User: The site on Kelch-like protein 15's BACK domain is mostly helical and mixes charged side chains with aromatic and aliphatic ones. How can an antibody cover the greasy groups while satisfying the polar ones?

Human target: CAEIMRLLDDFGVNIEGVREKLDTFLLDNFVPLMSRPDFLSYLSFEKLMSYLDNDHLSRFPEIELYEAVQSWLRHDRRRWRHTDTIIQNIRFCLMTPTSVFEKVK

Starting antibody Fv: VH: QVQLVQSGAEVKKPGASVKVSCKASGYTFTDRAINWMRQAPGQGLEWMGWINPYNGKTTYADKFQGRVTFTLDTSISTAYMELSRLRSDDTAVYYCARDKGYFFLPLNAFDIWGQGTLVTVSS VL: DVVMTQSPLSLPVTLGQPASISCRSSQSFLESNGDAIVHWYLQKPGQSPQLLIYLVDDRASGVPDRFSGSGSGTDFTLKISRVEAEDVGVYYCMQGTESPFTFGQGTKLEIK

Predicted structure:
């Protein structure tokens, strides 16, 4: 999985349909993928932020998203400077109307 | 307004104990570690340890292990530092400070400090 | 314990001139994870310390851009491009990589 993703990035492949299907697959499996060291190595801050802005992640429990992000941060100390930005983004995204309805029920 | 407000100055005899409070406001108390430092008159800063406000777990610098205790009262967003068996060389201003990072991934960078509490130990 | 050694310990500076403070650690921080956990604080007269620079080169909130940090390995530097009267105080570097976290001795910046 991570090897295919790196191949696409390395060759600069940006066929819109392929990229969108790959992103959908990664978002659907975000939490399990964040337990894999090769995926953690691959995933840049910019890509992580783009995924965290996506409503697809509301399917995962908030605690699982926090744990996944902690794994990403712990993988590389250079990432620690991003902690506030990432945590604030998670809290904002989880307060979407859909997320709020799920928590209030 | 994020702030840490400490208890007032204390004068103690050698052998006594002192307990300094540190009340937090303006942020979620359980998010960020509380660190304790001291500064002897005319001297530099010395780290004493920290406490995880989420679960109460403590880390003490070896120099203070066995003499210092950090505790919390999360219901009033307050951390405490107690130093026992005081000696004259414990005379210092004691500071609490908040870690800029989160307790699960601390930066060990102290972005908010209390005003300091002078503890004077004299015979 | 990691020893953080600052130089100079006393730094008289003319208003408007640059200033530079050096901090050397007894142990390298370049291993496995990239950036060192080295921070800089200013303690103005009669005040608590305040964070200036964290993670070697990131400015804390509200810190003017005339302050900058740099360094790697064992050698770290704080620079002030143009010293102002409000910059008077004692500057401390700190390592936050290994417990116990340790501060440098301090550099007292004064206007001459």
């Amino acid at each position: 999985c991570a090897e295919i993703m790196r191949l696409l990035d390395d060759f600069g492949v940006n066929i819109e349909g392929v990229r969108e299907k790959l992103d959908t697959f990664l978002l659907d499996n975000f939490v399990p993928l964040m337990s894999r060291p090769d995926f953690l190595s691959y995933l840049s801050f910019e890509k992580l932020m783009s995924y965290l802005d996506n409503d697809h992640l509301s399917r995962f429990p908030e605690i699982e998203l926090y744990e996944a992000v902690q794994s990403w941060l712990r993988h590389d100390r250079r990432r620690w400077r991003h902690t506030d930005t990432i945590i604030q983004n998670i809290r904002f995204c989880l307060m979407t109307p859909t997320s709020v309805f799920e928590k209030v029920k | 307004q994020v702030q840490l407000v400490q208890s007032g100055a204390e004068v103690k005899k050698p052998g006594a104990s002192v307990k300094v409070s540190c009340k937090a406001s303006g942020y979620t108390f359980t998010d960020r570690a509380i660190n304790w430092m001291r500064q002897a008159p005319g001297q530099g800063l010395e780290w004493m340890g920290w406490i995880n406000p989420y679960n109460g777990k403590t880390t003490y610098a070896d120099k203070f292990q066995g003499r210092v205790t950090f505790t919390l009262d999360t219901s009033i967003s307050t951390a405490y530092m107690e130093l026992s068996r005081l000696r004259s060389d414990d005379t210092a201003v004691y500071y609490c400070a908040r870690d800029k990072g989160y307790f699960f991934l601390p930066l060990n960078a102290f972005d908010i400090w209390g005003q300091g509490t002078l503890v004077t130990v004299s015979s | 314990d990691v020893v953080m050694t600052q130089s100079p310990l006393s730094l008289p500076v003319t208003l408007g001139q640059p200033a530079s403070i050096s901090c050397r650690s007894s142990q390298s921080f370049l291993e496995s994870n990239g950036d060192a956990i080295v921070h800089w604080y200013l303690q103005k007269p009669g005040q608590s310390p305040q964070l200036l620079i964290y993670l070697v080169d990131d400015r804390a909130s509200g810190v003017p851009d005339r302050f900058s940090g740099s360094g790697s390995g064992t050698d770290f530097t704080l620079k002030i491009s143009r010293v102002e009267a409000e910059d008077v105080g004692v500057y401390y570097c700190m390592q936050g990589t290994e417990s116990p976290f340790t501060f440098g001795q301090g550099t007292k910046l004064e206007i001459k």

Expert: Each candidate tests mutations on the incumbent, the best design so far; the start has no reliably modelled pose. All structures and binding changes here are computed, not measured. Numbering runs sequentially along each chain.

User: What does heavy-chain Y102H + light-chain D58E do?

Expert: Predicted affinity stays about level, so the start remains the incumbent. Neither design docks convincingly enough to interpret contacts.

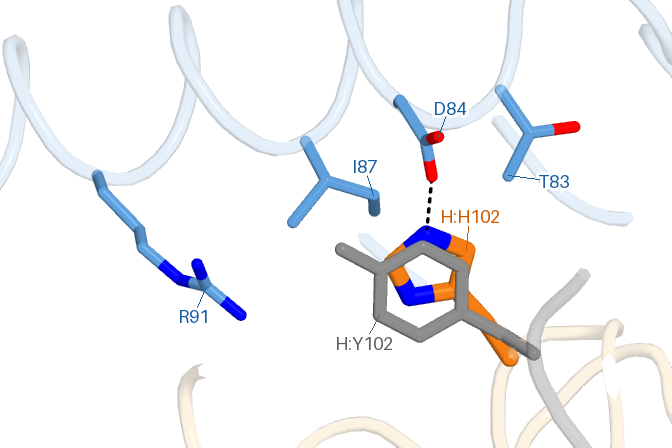
Heavy-chain Y102H, old side chain gray and new orange, with target Thr83, Asp84, Ile87 and Arg91 in blue. Here and below, any dashes link polar atoms that lie close in one sampled model; a bond that most other predictions lack is treated as absent in the text.

User: And heavy-chain K100Y?

Expert: Predicted affinity hardly moves, and the mutation is dropped. Trading a CDR-H3 charge for a ring leaves the pose uncertain.

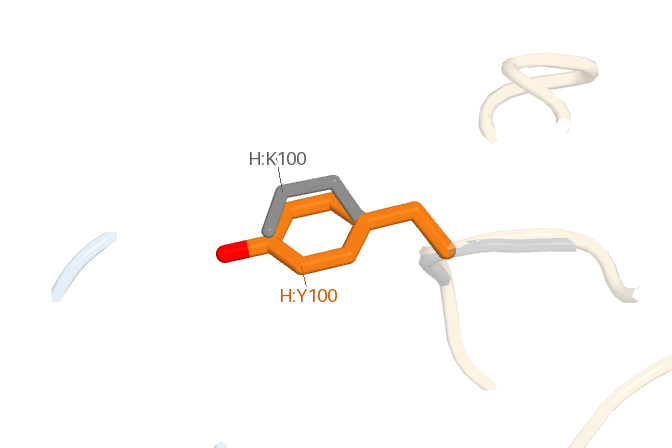
Heavy-chain K100Y, with the old binder overlaid on the new pose.

User: What about light-chain E98R?

Expert: There is no real change in predicted affinity. This CDR-L3 charge reversal yields no dependable pose, and the start stays.

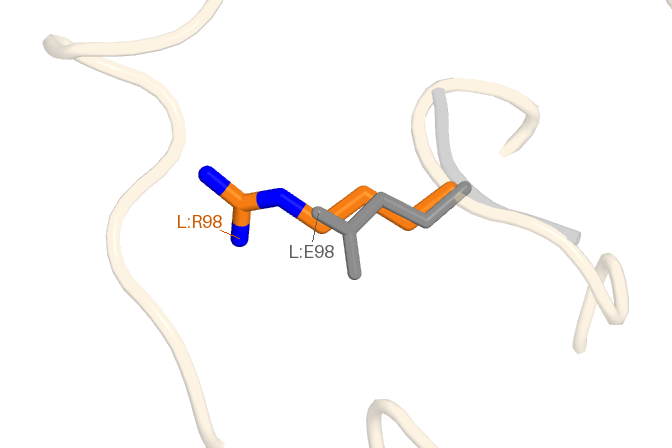
Light-chain E98R, with the old binder overlaid on the new pose.

User: How does heavy-chain L107F + light-chain F101L fare?

Expert: Predicted affinity increases greatly, making this candidate the incumbent. A credible pose emerges, with heavy-chain Phe107 in CDR-H3 against target Trp80, while light-chain Leu101 in CDR-L3 makes no consistent target contact. Aromatic packing plausibly helps, but the mutations arrive together, so neither earns sole credit.

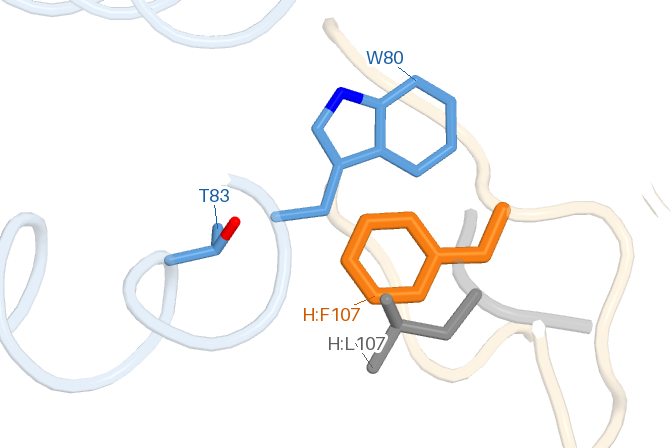
Heavy-chain L107F with target Trp80 and Thr83.

User: What happens with heavy-chain F107E?

Expert: Predicted affinity decreases, so Phe107 stays. The ring against target Trp80 is gone and the pose becomes unreliable, suggesting that a carboxylate suits this hydrophobic contact poorly.

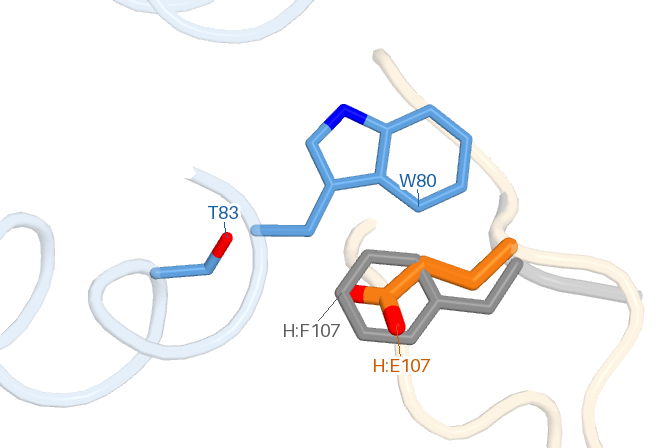
Heavy-chain F107E with target Trp80 and Thr83.

User: And heavy-chain D31Y?

Expert: Predicted affinity holds steady, and the incumbent stands. This CDR-H1 residue exchanges a salt bridge with target Arg91 for packing against Phe92. The pose shifts, bringing heavy-chain Tyr54 and Asn55 onto target Phe101, which may offset the lost bridge.

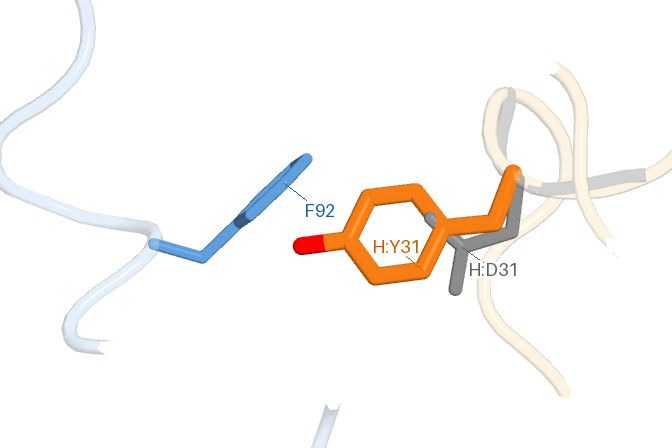
Heavy-chain D31Y with target Phe92, the old binder overlaid on the new pose.

User: What about heavy-chain L105F?

Expert: It leaves predicted affinity much the same and is not kept. Both CDR-H3 side chains lie against target Leu73, Arg74 and Trp80. Phenylalanine also reaches Gln70, but leucine apparently supplies enough hydrophobic surface.

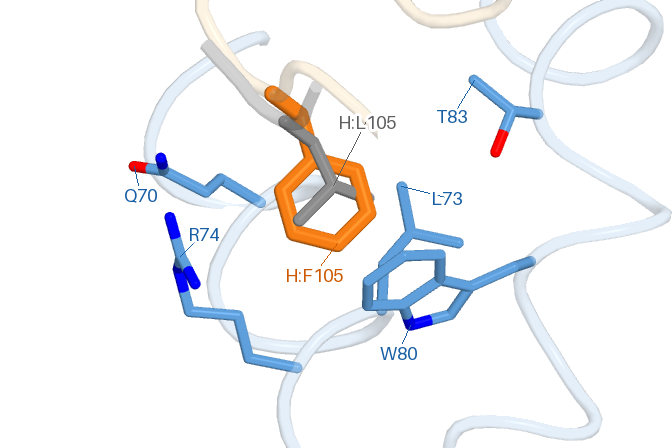
Heavy-chain L105F with target Gln70, Leu73, Arg74 and Trp80.

User: How about heavy-chain P106V + light-chain N33W?

Expert: Predicted affinity decreases slightly, and both are discarded. Heavy-chain residue 106 only grazes target Trp80 either way. In CDR-L1, tryptophan replaces asparagine's hydrogen bond to target Arg77 with packing against Arg74 and Arg77. Losing that bond may matter, though neither mutation is isolated.

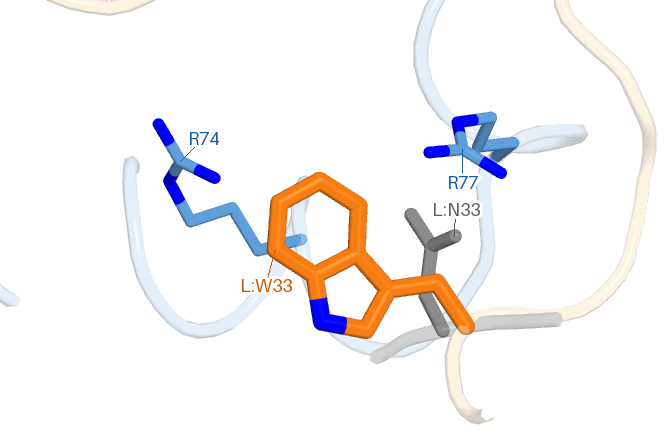
Light-chain N33W with target Arg74 and Arg77, the old binder overlaid on the new pose.

User: What does heavy-chain F104Y + L105F give?

Expert: Predicted affinity is roughly unchanged, so neither carries forward. Heavy-chain Phe104 contacts target Tyr66, Gln70 and Ile87; tyrosine keeps only the Gln70 packing, and its backbone hydrogen bond moves from Gln70 to Arg74. Heavy-chain residue 105 keeps its partners. New light-chain hydrogen bonds may balance the lost packing.

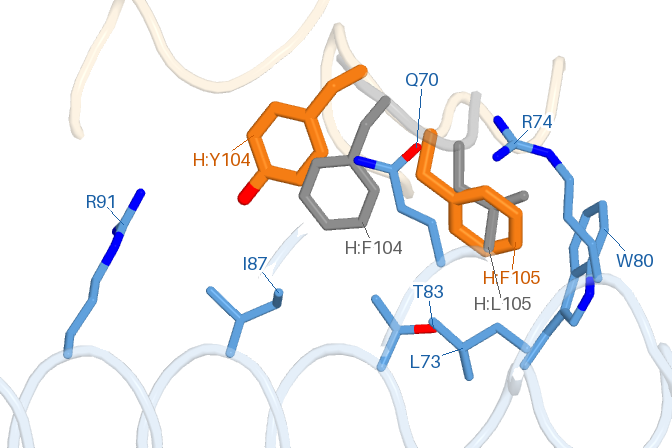
Heavy-chain F104Y + L105F with target Gln70, Leu73, Arg74 and Trp80.

User: And heavy-chain Y54I + F107M?

Expert: This candidate decreases predicted affinity and is set aside. Heavy-chain residue 54, in CDR-H2, has no persistent target contact before or after. Methionine still meets target Trp80, perhaps less snugly than a ring, though this pair cannot separate the effects.

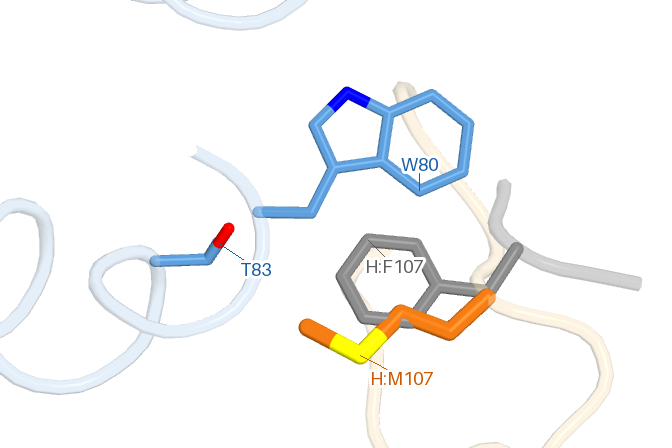
Heavy-chain F107M with target Trp80 and Thr83.

User: What about heavy-chain F107M alone?

Expert: Predicted affinity decreases here too, so Phe107 remains. Contact with target Trp80 survives, suggesting that shape matters: a flat, rigid ring probably matches the indole better than a flexible thioether does.

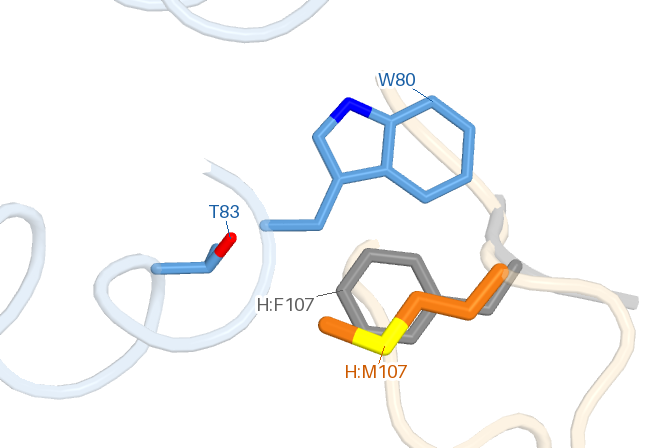
Heavy-chain F107M with target Trp80 and Thr83.

User: How does heavy-chain F107L + light-chain L101P do?

Expert: Predicted affinity decreases sharply, and the incumbent stands. The ring against target Trp80 disappears, as does any trustworthy pose. Light-chain Leu101 has no regular target contact to lose, but proline could distort CDR-L3, so both mutations may contribute.

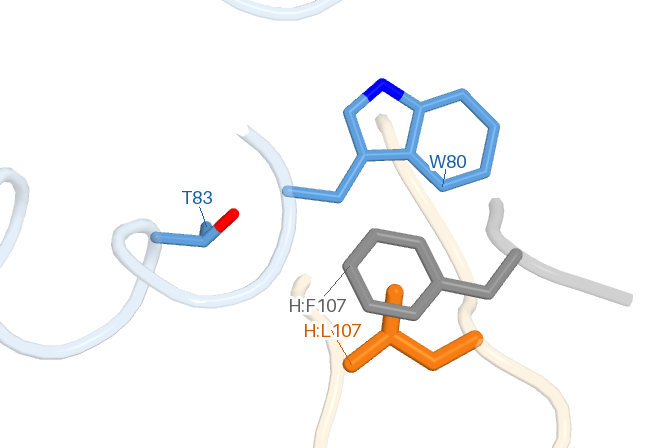
Heavy-chain F107L with target Trp80 and Thr83.

User: And light-chain E31Q?

Expert: Predicted affinity barely changes, and glutamate stays. Its CDR-L1 salt bridge to target Arg77 vanishes, while the backbone of light-chain Ala36 gains a hydrogen bond to that arginine, possibly compensating.

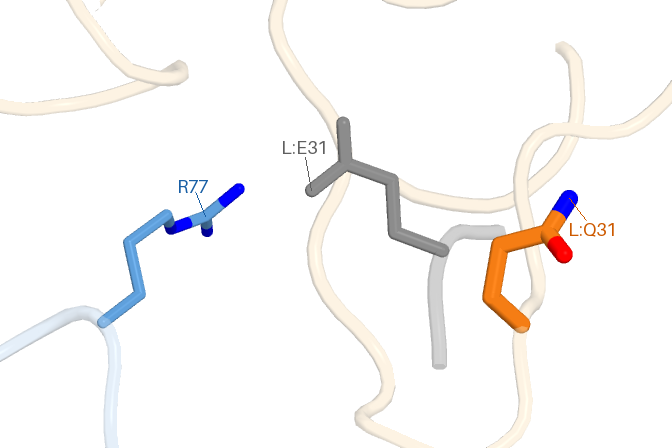
Light-chain E31Q with target Arg77.

User: What happens with heavy-chain Y102F?

Expert: Predicted affinity is about equal, so tyrosine is retained. Both CDR-H3 rings rest against target Thr83, Asp84 and Ile87. The hydrogen bond to Asp84 is lost, so the hydroxyl appears dispensable.

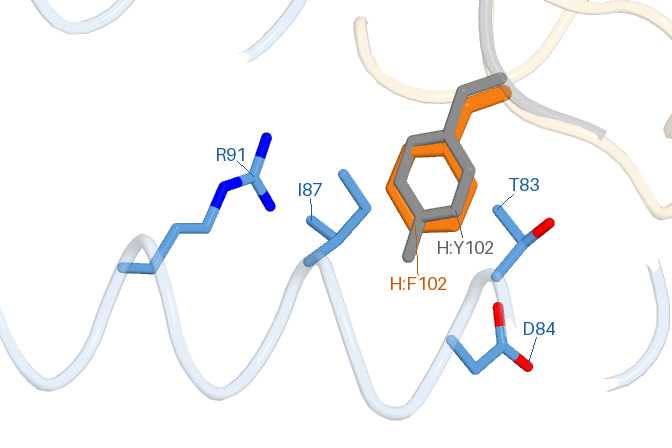
Heavy-chain Y102F with target Thr83, Asp84, Ile87 and Arg91.

User: What about light-chain L30D?

Expert: A slight increase in predicted affinity makes this the incumbent. Leucine has no stable target contact, whereas aspartate at this CDR-L1 position just brushes target Arg77. Negative charge may suit the arginine-rich surroundings, but so faint a contact explains little.

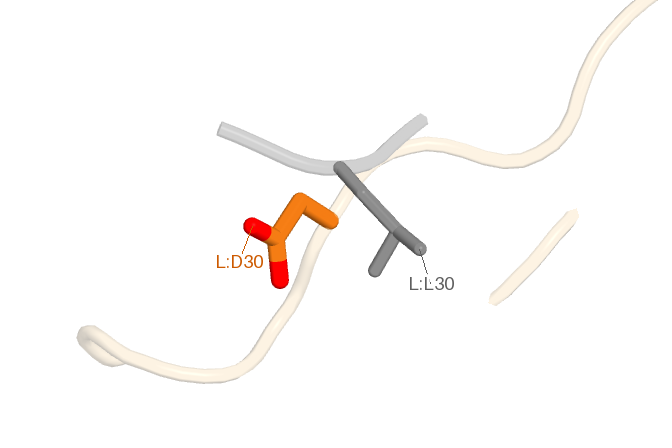
Close-up of light-chain L30D.

User: And light-chain D58E alone?

Expert: Predicted affinity stays level, and aspartate remains. Either CDR-L2 acid forms a salt bridge with target Arg81. The longer glutamate adds packing there, and light-chain contacts around target Arg77 rearrange without evident benefit.

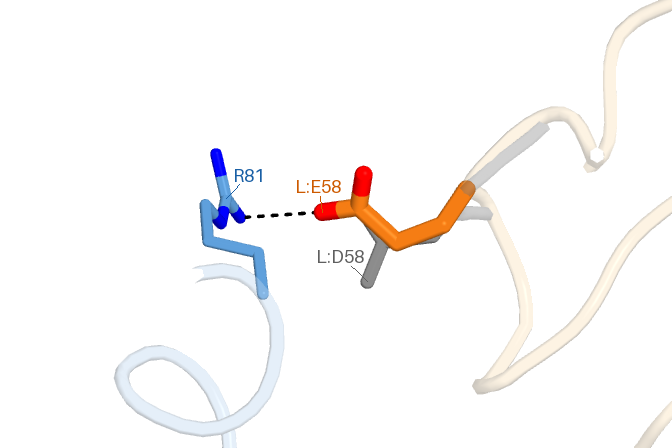
Light-chain D58E with target Arg81.

User: How does heavy-chain Y102N fare?

Expert: Predicted affinity decreases, so it is dropped. Asparagine only skims target Thr83, Asp84 and Ile87, which tyrosine covers. The pose shifts, and heavy-chain Asp31 loses its salt bridge to target Arg91. Since phenylalanine is tolerated, the ring's bulk probably supports this pose.

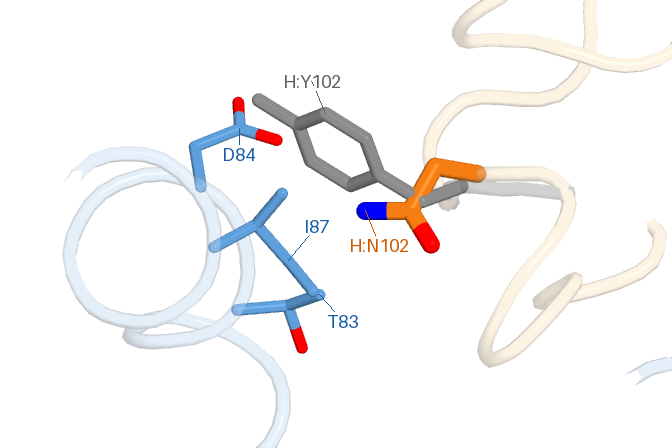
Heavy-chain Y102N with target Thr83, Asp84 and Ile87, the old binder overlaid on the new pose.

User: What does heavy-chain F104T do?

Expert: Predicted affinity increases, and this candidate becomes the incumbent. Threonine gives up phenylalanine's packing against target Gln70 and Ile87 but still hydrogen-bonds to Gln70. Heavy-chain Tyr102 gains a backbone hydrogen bond to target Gln70, and heavy-chain Phe103 settles against target Tyr66 and Gln70. The smaller residue may let its CDR-H3 neighbours sit closer.

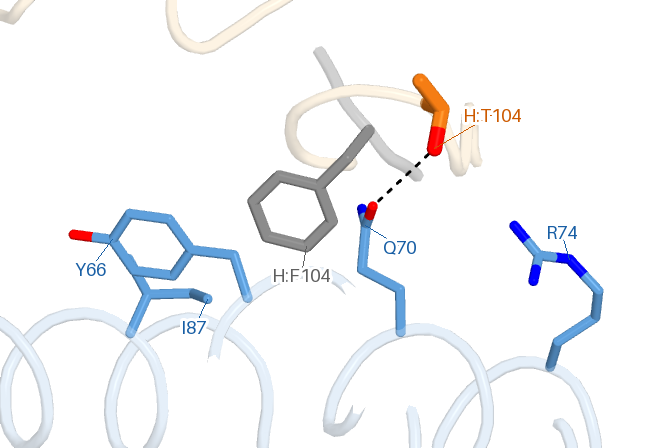
Heavy-chain F104T with target Tyr66, Gln70, Arg74 and Ile87.

User: Which design is best overall?

Expert: It carries heavy-chain F104T + L107F and light-chain L30D + F101L. Its predicted affinity is far above the start's, with moderate confidence in the modelled interface.

Final sequences: VH: QVQLVQSGAEVKKPGASVKVSCKASGYTFTDRAINWMRQAPGQGLEWMGWINPYNGKTTYADKFQGRVTFTLDTSISTAYMELSRLRSDDTAVYYCARDKGYFTLPFNAFDIWGQGTLVTVSS VL: DVVMTQSPLSLPVTLGQPASISCRSSQSFDESNGDAIVHWYLQKPGQSPQLLIYLVDDRASGVPDRFSGSGSGTDFTLKISRVEAEDVGVYYCMQGTESPLTFGQGTKLEIK

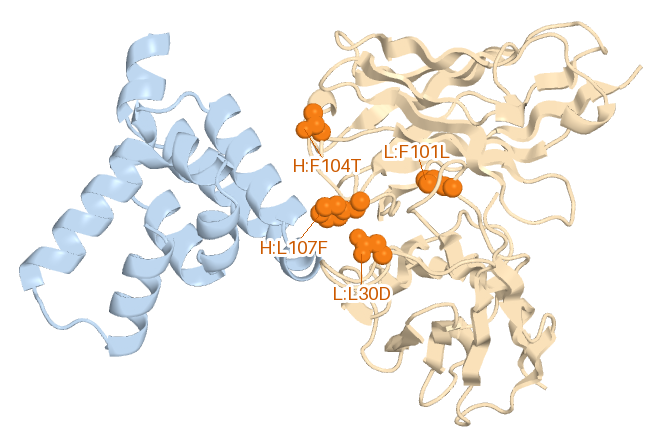
The final complex, target pale blue and binder pale orange, with side chains that differ from the start as orange spheres.

User: What does this target want from a binder?

Expert: The predictions favor a CDR-H3 with phenylalanine at heavy-chain 107 against target Trp80, and tyrosine or phenylalanine at heavy-chain 102 over target Thr83, Asp84 and Ile87. Heavy-chain 105 takes leucine or phenylalanine, while small, polar threonine suits heavy-chain 104 beside target Gln70.

Around that core, the modelled CDR-L1 backbone hydrogen-bonds to target Arg77, with aspartate slightly preferred at light-chain 30. Salt bridges join light-chain Asp58 to target Arg81, and heavy-chain Asp31 and Arg32 to target Arg91 and Asp84, respectively.

The predictions argue against replacing the ring at heavy-chain 107 with an acidic or flexible side chain, or shrinking heavy-chain 102 to asparagine. Extra aromatic bulk at heavy-chain 31 or 105 brings no expected gain.